# Fitting a nanobody to ZapA

How can one binder satisfy a surface where oily, polar and charged side chains lie close together? Burying hydrocarbon tends to pay, while burying a polar group costs energy unless a partner replaces the water it loses. This site on the Desulfoluna cell division protein ZapA poses that problem across helical segments and a loop.

The target sequence is: MTKANAQSLEEILTVDLFGETYKFKTDADSSEASAIVKSITDEVSRAGEGMKGPLTENRKFIQLLVATLNIAKELAEVKKNHADLHEKLTRKSATLIEKLGGCQP

The starting nanobody is: QVKLQESGGGLVQPGESLTLSCAVSVRNFIILMTGWYRQAPGKQREMVASIIIMDLIYYLDSVKGRFTVSRDNTKNTVKLQMNSLKPEDTAIYYCNAAVLVNGRIRDYWGQGTQVTVSS

This is the structural model for those sequences.
Amino acid sequence: MTKANAQSLEEILTVDLFGETYKFKTDADSSEASAIVKSITDEVSRAGEGMKGPLTENRKFIQLLVATLNIAKELAEVKKNHADLHEKLTRKSATLIEKLGGCQP
Amino acid sequence: QVKLQESGGGLVQPGESLTLSCAVSVRNFIILMTGWYRQAPGKQREMVASIIIMDLIYYLDSVKGRFTVSRDNTKNTVKLQMNSLKPEDTAIYYCNAAVLVNGRIRDYWGQGTQVTVSS
């Protein structure tokens, strides 16, 4: 995008991972930004739950990779559930129209 | 199931070389990383060298230039070539595989093989 809507506020996301602090500029609002950070940090923690020993760069990388895969899987499931729900509502609407005596042309 | 079997440890003189080998038997799992850890008496286990699935390689600073890790996916083996060995390299060496299981990383370990560099 060559420009944001002129009234967008830029916010600083602070993400703490692996004992490091990362800062990003974002046009997401504060609540949305916090939810994104929480999702990432929760999945990174979950991916490495039970791991022992020092956290080397290769361990950090696979932890992020797994977190990313988990988030992508959840997104795919949400997309599928949304599509299934949409299909179900479409069928119920068609059934109701039929029961109301064919309000169709 | 994931199974790891190490071989190649032993007693050597300073400056000599050893090659450790690890047979990795895995079925129906994705291996995220394979590598080698070591543990000397009274010390914590430390990663010596590892390879992730995209061939990014890590080495412990004290072994860089002396140790080389490699993986042969067709033979399902991971090797650690150890050159210019020093008494400080004396430790039990463990093969490790970090495996993706149910959205989590699970570590699998071999039984360990002793490497002793005489002082």

All structures and outcomes here are a model's predictions, plausible but untested by experiment. Numbering runs sequentially along each chain, without an antibody scheme. Each step makes substitutions in the binder and is compared with the best design so far, initially the starting nanobody.

## Y to K at position 58, D to G at position 107

What happens when CDR2 and CDR3 change together? The predicted effect is strongly negative. Binder Y58 had rested against target T56 and N58, and binder D107 had formed a salt bridge with target R59. The variant cannot be placed reliably, and this step does not separate the two substitutions.

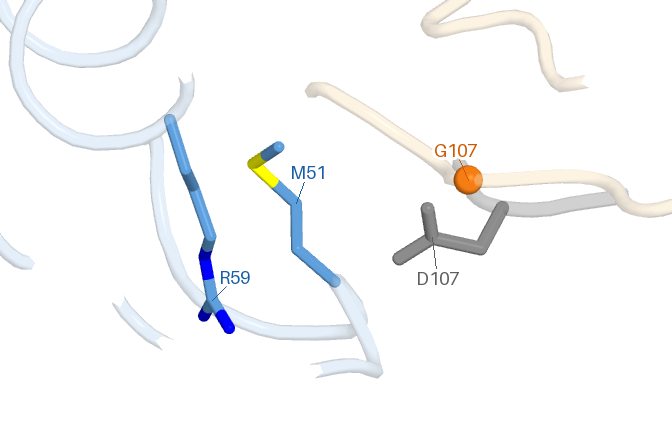
D to G at binder position 107 near target M51 and R59, with the old side chain gray, the new one orange and target residues blue. The close-ups each come from a single predicted structure, whose polar contacts are dashed; a bond that most other predictions lack is treated as absent in the text.

## L to I at position 56, Y to G at position 58

How does CDR2 take an isomer swap and the removal of a ring? The score is essentially unchanged. Binder I56 makes a backbone hydrogen bond to target N58, which leucine only grazed, while glycine gives up the tyrosine's packing on target T56 and N58. Gain and loss may cancel, or both may be minor. Neither substitution is kept.

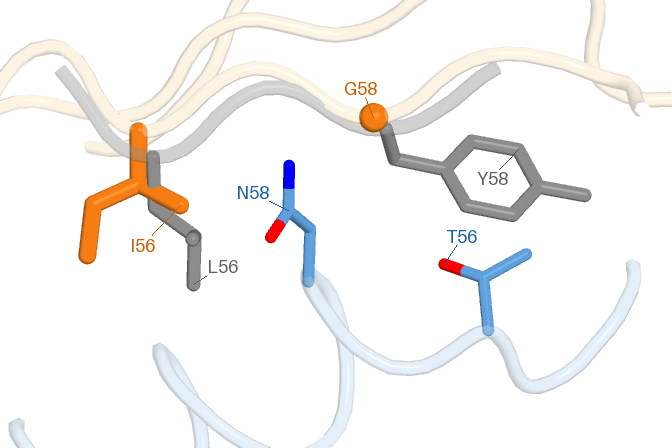
L to I at binder position 56 and Y to G at position 58, with target T56 and N58.

## Y to V at position 58

And if the tyrosine alone becomes a small branched residue? The computed effect is neutral. Valine still meets target N58 but no longer T56. Elsewhere, binder Y37 and N96 gain hydrogen bonds to target R59, while binder L32, S50 and I52 lose some contact. The ring appears dispensable, though the starting design stays.

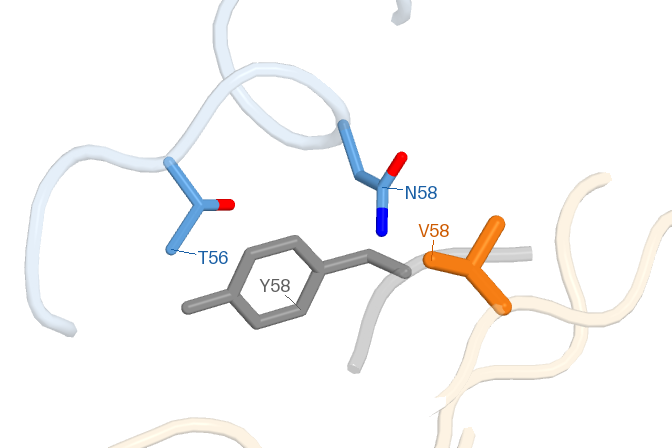
Y to V at binder position 58, with target T56 and N58.

## V to G at position 99, R to A at position 106

Do CDR3 residues without a lasting target contact matter? This pair is computed to be unfavorable, and the model no longer settles on a binding arrangement. Lost contacts cannot explain that. One or both side chains may help shape the loop, and glycine could make it floppier.

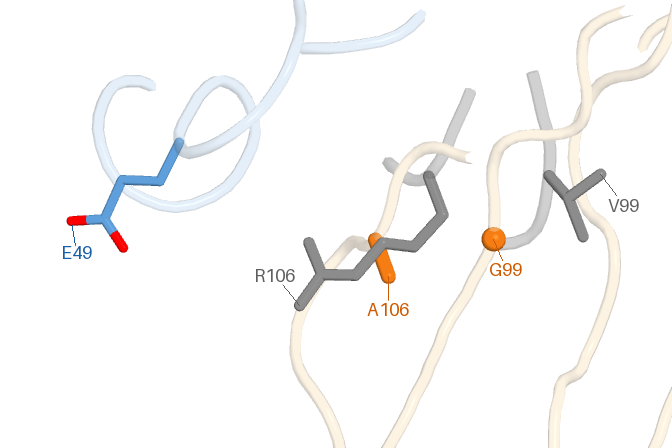
V to G at binder position 99 and R to A at position 106, with target E49.

## N to Q at position 102, D to S at position 107

What comes of a longer amide and a hydroxyl in CDR3? The variant is inferior by the score, and its placement is uncertain. Binder N102 had no steady partner, whereas D107 paired with target R59. That makes the missing charge the likelier cause, although both changed at once.

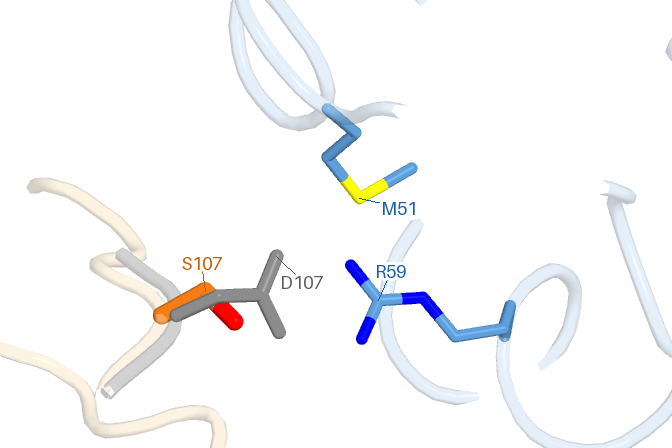
D to S at binder position 107 near target M51 and R59, with the variant overlaid on the earlier design's pose.

## I to N at position 105

Can an amide stand in for a hydrocarbon of similar size? The substitution is computed to be highly unfavorable. Binder I105, in CDR3, had nestled among target A47, M51, I62, Q63 and V66, with a backbone-to-backbone hydrogen bond to A47. No dependable pose remains, probably because this largely oily pocket poorly repays an amide for shedding water.

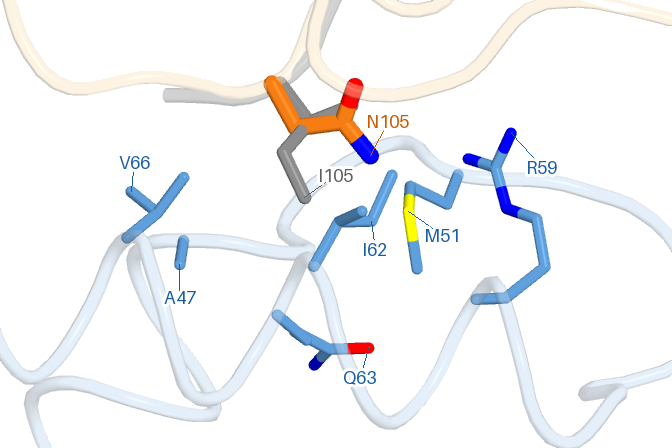
I to N at binder position 105, overlaid on the earlier pose, with target A47, M51, R59, I62, Q63 and V66.

## M to T at position 54

What does a shorter, branched side chain do here in CDR2? The predicted effect is positive. Methionine had no consistent target contact, but threonine lies against target F61. Its compact shape may present a methyl group to the ring with less flexibility to lose. This becomes the best design so far, and T54 is carried forward.

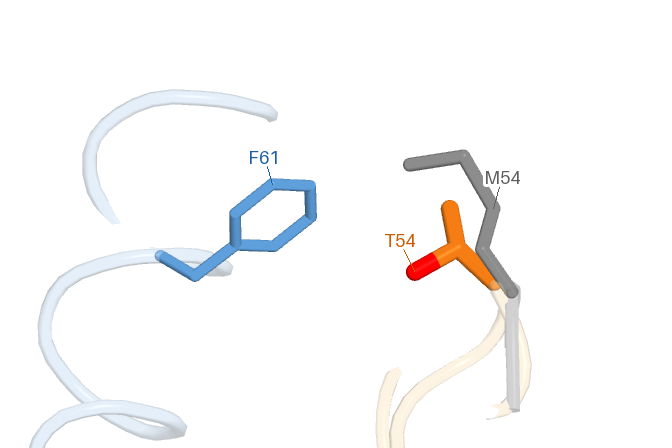
M to T at binder position 54, with target F61.

## D to S at position 107

What does this serine do without a second substitution? The design is far inferior by the score. Serine cannot reproduce the salt bridge to target R59, and the model finds no convincing placement. This time the loss belongs to binder position 107 alone.

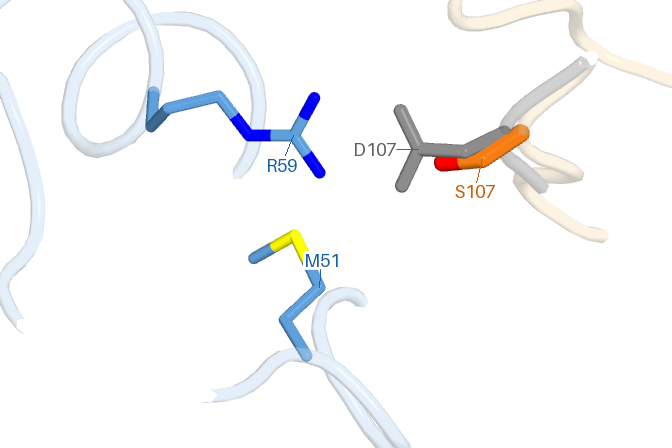
D to S at binder position 107, superimposed on the earlier pose, with target M51 and R59.

## A to G at position 98, R to K at position 104

How does CDR3 respond to dropping a methyl and exchanging one base for another? The pair is computed to be unfavorable. Binder K104 preserves the salt bridge to target E49 and packs against target R46, while G98 loses alanine's faint contact with target R59 and I62. These small shifts offer no clear explanation, though a looser loop is possible.

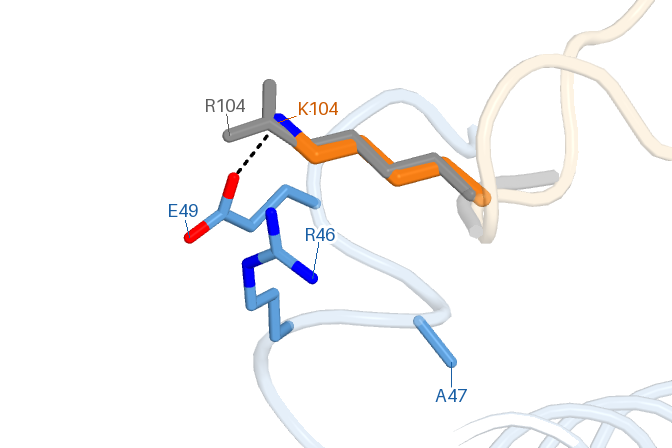
R to K at binder position 104, with target R46, A47 and E49.

## I to Q at position 57

Does polarity matter at this edge of CDR2? The score hardly moves. Isoleucine only brushed target N58, and glutamine finds no regular partner. Nearby contacts shuffle, with binder Y58 moving from target T56 to E57. The position seems tolerant, and isoleucine is retained.

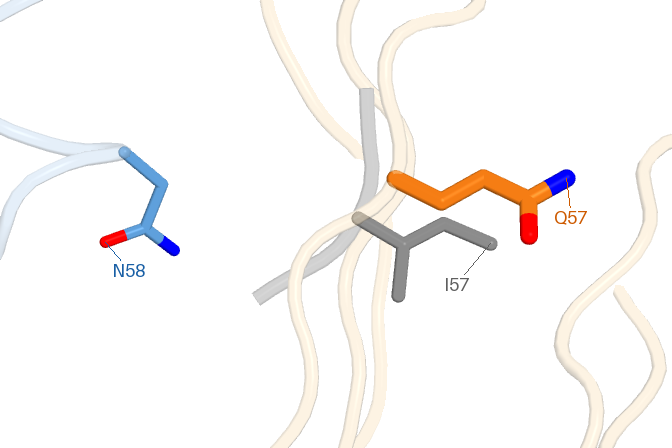
I to Q at binder position 57, with target N58.

## S to Q at position 50

Can a longer polar side chain do a serine's job in CDR2? The predicted effect is negative. Binder S50 had hydrogen bonded to target N58, through both backbone and side-chain interactions. Glutamine merely skims target T56 and N58, and binder Y58 loses its packing on T56. The extra length may crowd this spot.

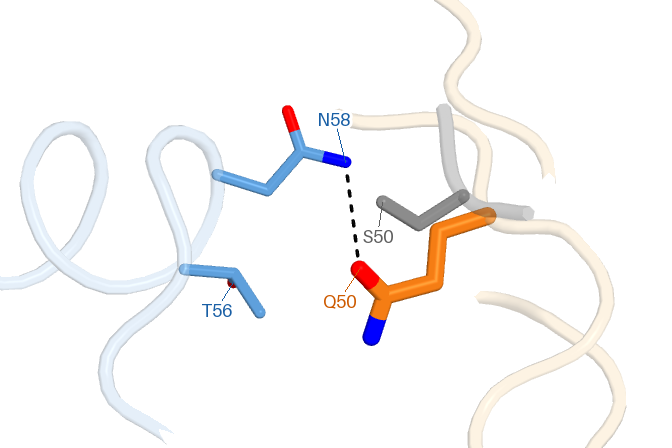
S to Q at binder position 50, with target T56 and N58.

## I to E at position 52, Y to G at position 58

What follows from adding an acid to CDR2 while removing the ring? The combination is inferior by the score. Binder E52 keeps isoleucine's contacts with target N58, F61 and I62 and adds a hydrogen bond to N58, while G58 makes little contact and binder S50 loses its backbone bond to N58. Since glycine was tolerated in an earlier pair, suspicion falls on placing a charge against the nonpolar F61 and I62.

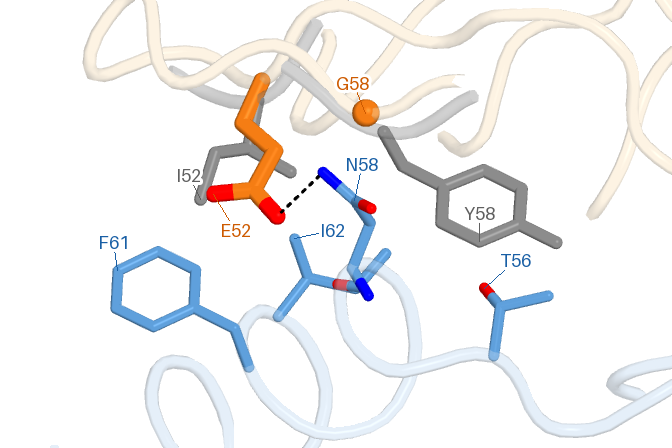
I to E at binder position 52 and Y to G at position 58, with target T56, N58, F61 and I62.

## I to Y at position 105

How does an aromatic ring fare here? Its predicted effect is severely negative. Isoleucine had fitted against target A47, I62, Q63 and V66, and with tyrosine the docking becomes uncertain. Taken with the asparagine result, this suggests a pocket selective for size and shape as well as nonpolar character.

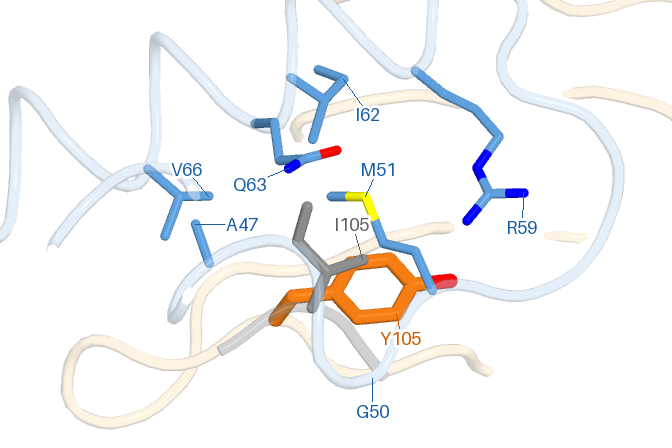
I to Y at binder position 105, with target A47, G50, M51, R59, I62, Q63 and V66.

## M to E at position 33, L to S at position 56

What if hydrophobic residues in CDR1 and CDR2 both turn polar? The pair is computed to be favorable. Binder M33 had packed against target N58, R59 and I62, whereas E33 concentrates on R59 and forms a salt bridge. Binder S56 keeps leucine's backbone hydrogen bond to target N58 and adds another, as binder S50 loses its bonds there.

Both new side chains find complementary partners, so neither can take sole credit. Both are carried forward in the best design so far.

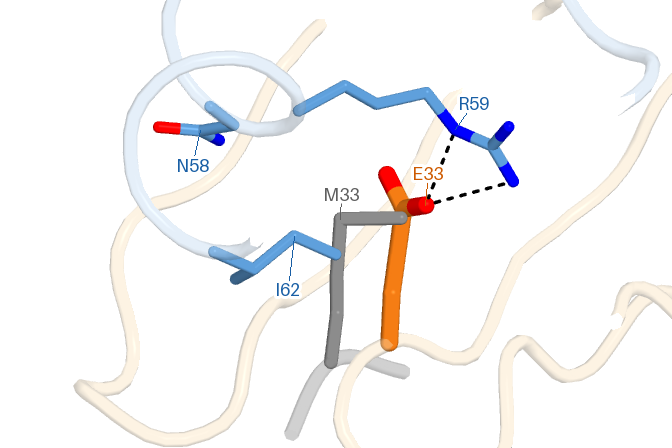
M to E at binder position 33, with target N58, R59 and I62.

## D to R at position 107

With E33 in place, what does reversing this charge do? The result is far inferior by the score. Binder D107 had paired with target R59 and hydrogen bonded to the backbone of target G50 and K52. Arginine instead puts positive charge beside R59, presumably repelling it, and binder I105 loses its backbone bond to target A47.

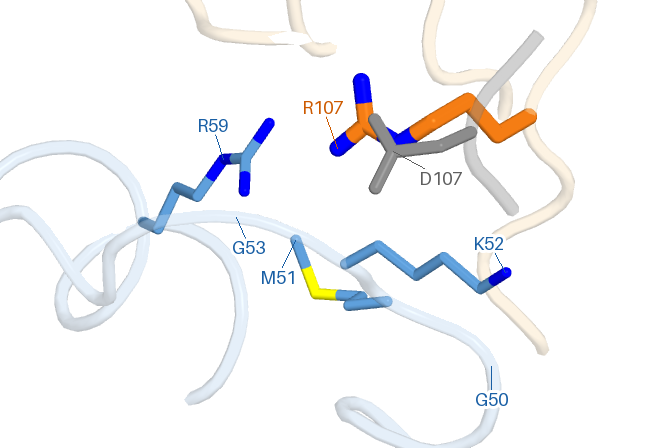
D to R at binder position 107, with target G50, M51, K52, G53 and R59.

## L to N at position 100

How does an amide fare in place of this CDR3 leucine? The variant is superior by the score. Both residues pack against target V66. Binder L32 regains contact with target I62, and binder R104 stops packing against the like-charged target R46. Those shifts may help, but the contacts give no firm explanation. N100 joins the best design so far.

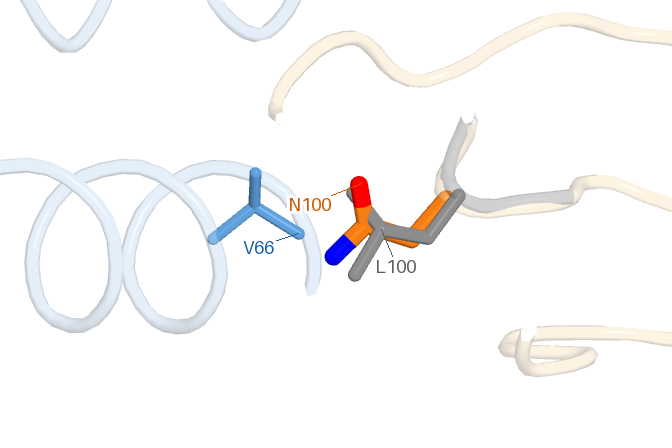
L to N at binder position 100, with target V66.

## N to D at position 102

Does a further acid in CDR3 make a difference? The predicted effect is negligible. Neither residue holds a contact with the target, so the charge has no evident partner. Binder R104 returns to target R46, and binder W109 loses contact with target K52. Asparagine stays.

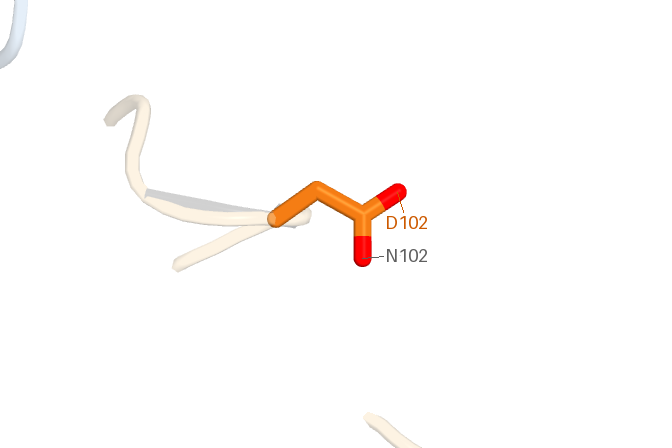
N to D at binder position 102, with no target residue near enough to draw.

## Y to R at position 58, D to Y at position 107

What about a base in CDR2 together with a ring in CDR3? The pair is computed to be very unfavorable. Binder R58 packs against target N58 rather than T56. Binder Y107 touches target M51 but gives up the bonds to target K52 and R59, and binder E33 loses its salt bridge too. Earlier results point toward position 107, although the arginine may contribute.

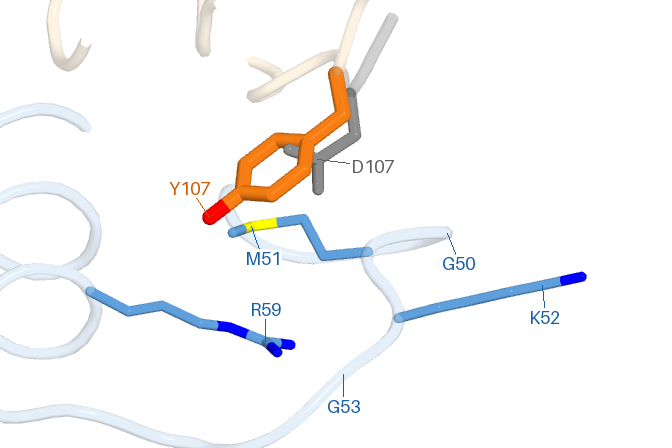
D to Y at binder position 107, with target G50, M51, K52, G53 and R59.

## D to N at position 107

What if the shape stays and the charge goes? The predicted effect is strongly negative. Asparagine makes only glancing contact with target G50, M51, K52 and R59, losing both the salt bridge and the bond to the K52 backbone. Binder Y37 gains a hydrogen bond to R59, evidently without compensating. So close a mimic implies that the carboxylate itself matters.

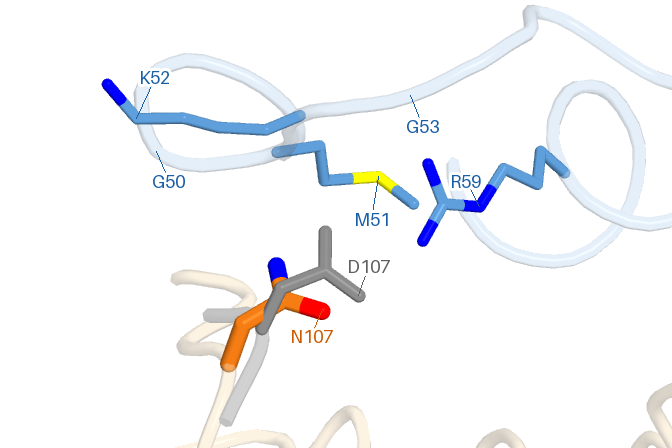
D to N at binder position 107, with target G50, M51, K52, G53 and R59.

## What this target asks of a binder

The best design overall carries M to E at position 33, M to T at position 54, L to S at position 56 and L to N at position 100. It is far superior to the start by the score, and its predicted interface is moderately confident.

Its sequence is: QVKLQESGGGLVQPGESLTLSCAVSVRNFIILETGWYRQAPGKQREMVASIIITDSIYYLDSVKGRFTVSRDNTKNTVKLQMNSLKPEDTAIYYCNAAVNVNGRIRDYWGQGTQVTVSS

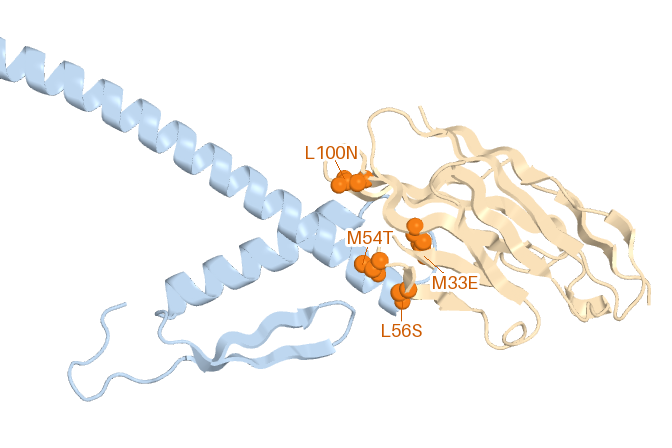
The final complex, with the target pale blue, the binder pale orange and side chains that differ from the start as orange spheres.

The predictions favor two CDR3 anchors above all. One is aspartate at binder position 107, facing target R59 and the K52 backbone. The other is isoleucine at position 105, a medium-sized aliphatic side chain against target M51, I62, Q63 and V66, with its backbone bonded to A47.

Around them, the model favors nonpolar binder L32 and I52 over the patch formed by target F61, I62 and V66, a compact T54 against F61, and N100 beside V66. Binder E33, a further acid at target R59, and S56, a small hydrogen-bonding partner for target N58, are favored as a pair. Binder R104 supplies a salt bridge to target E49, while positions 57, 58 and 102 look more forgiving.

The predictions argue against removing or reversing the charge at binder position 107, putting an amide or a ring at 105, and lengthening S50 to glutamine. More tentatively, because the evidence comes from paired substitutions, they also discourage an acid at position 52 and glycine at 98 or 99.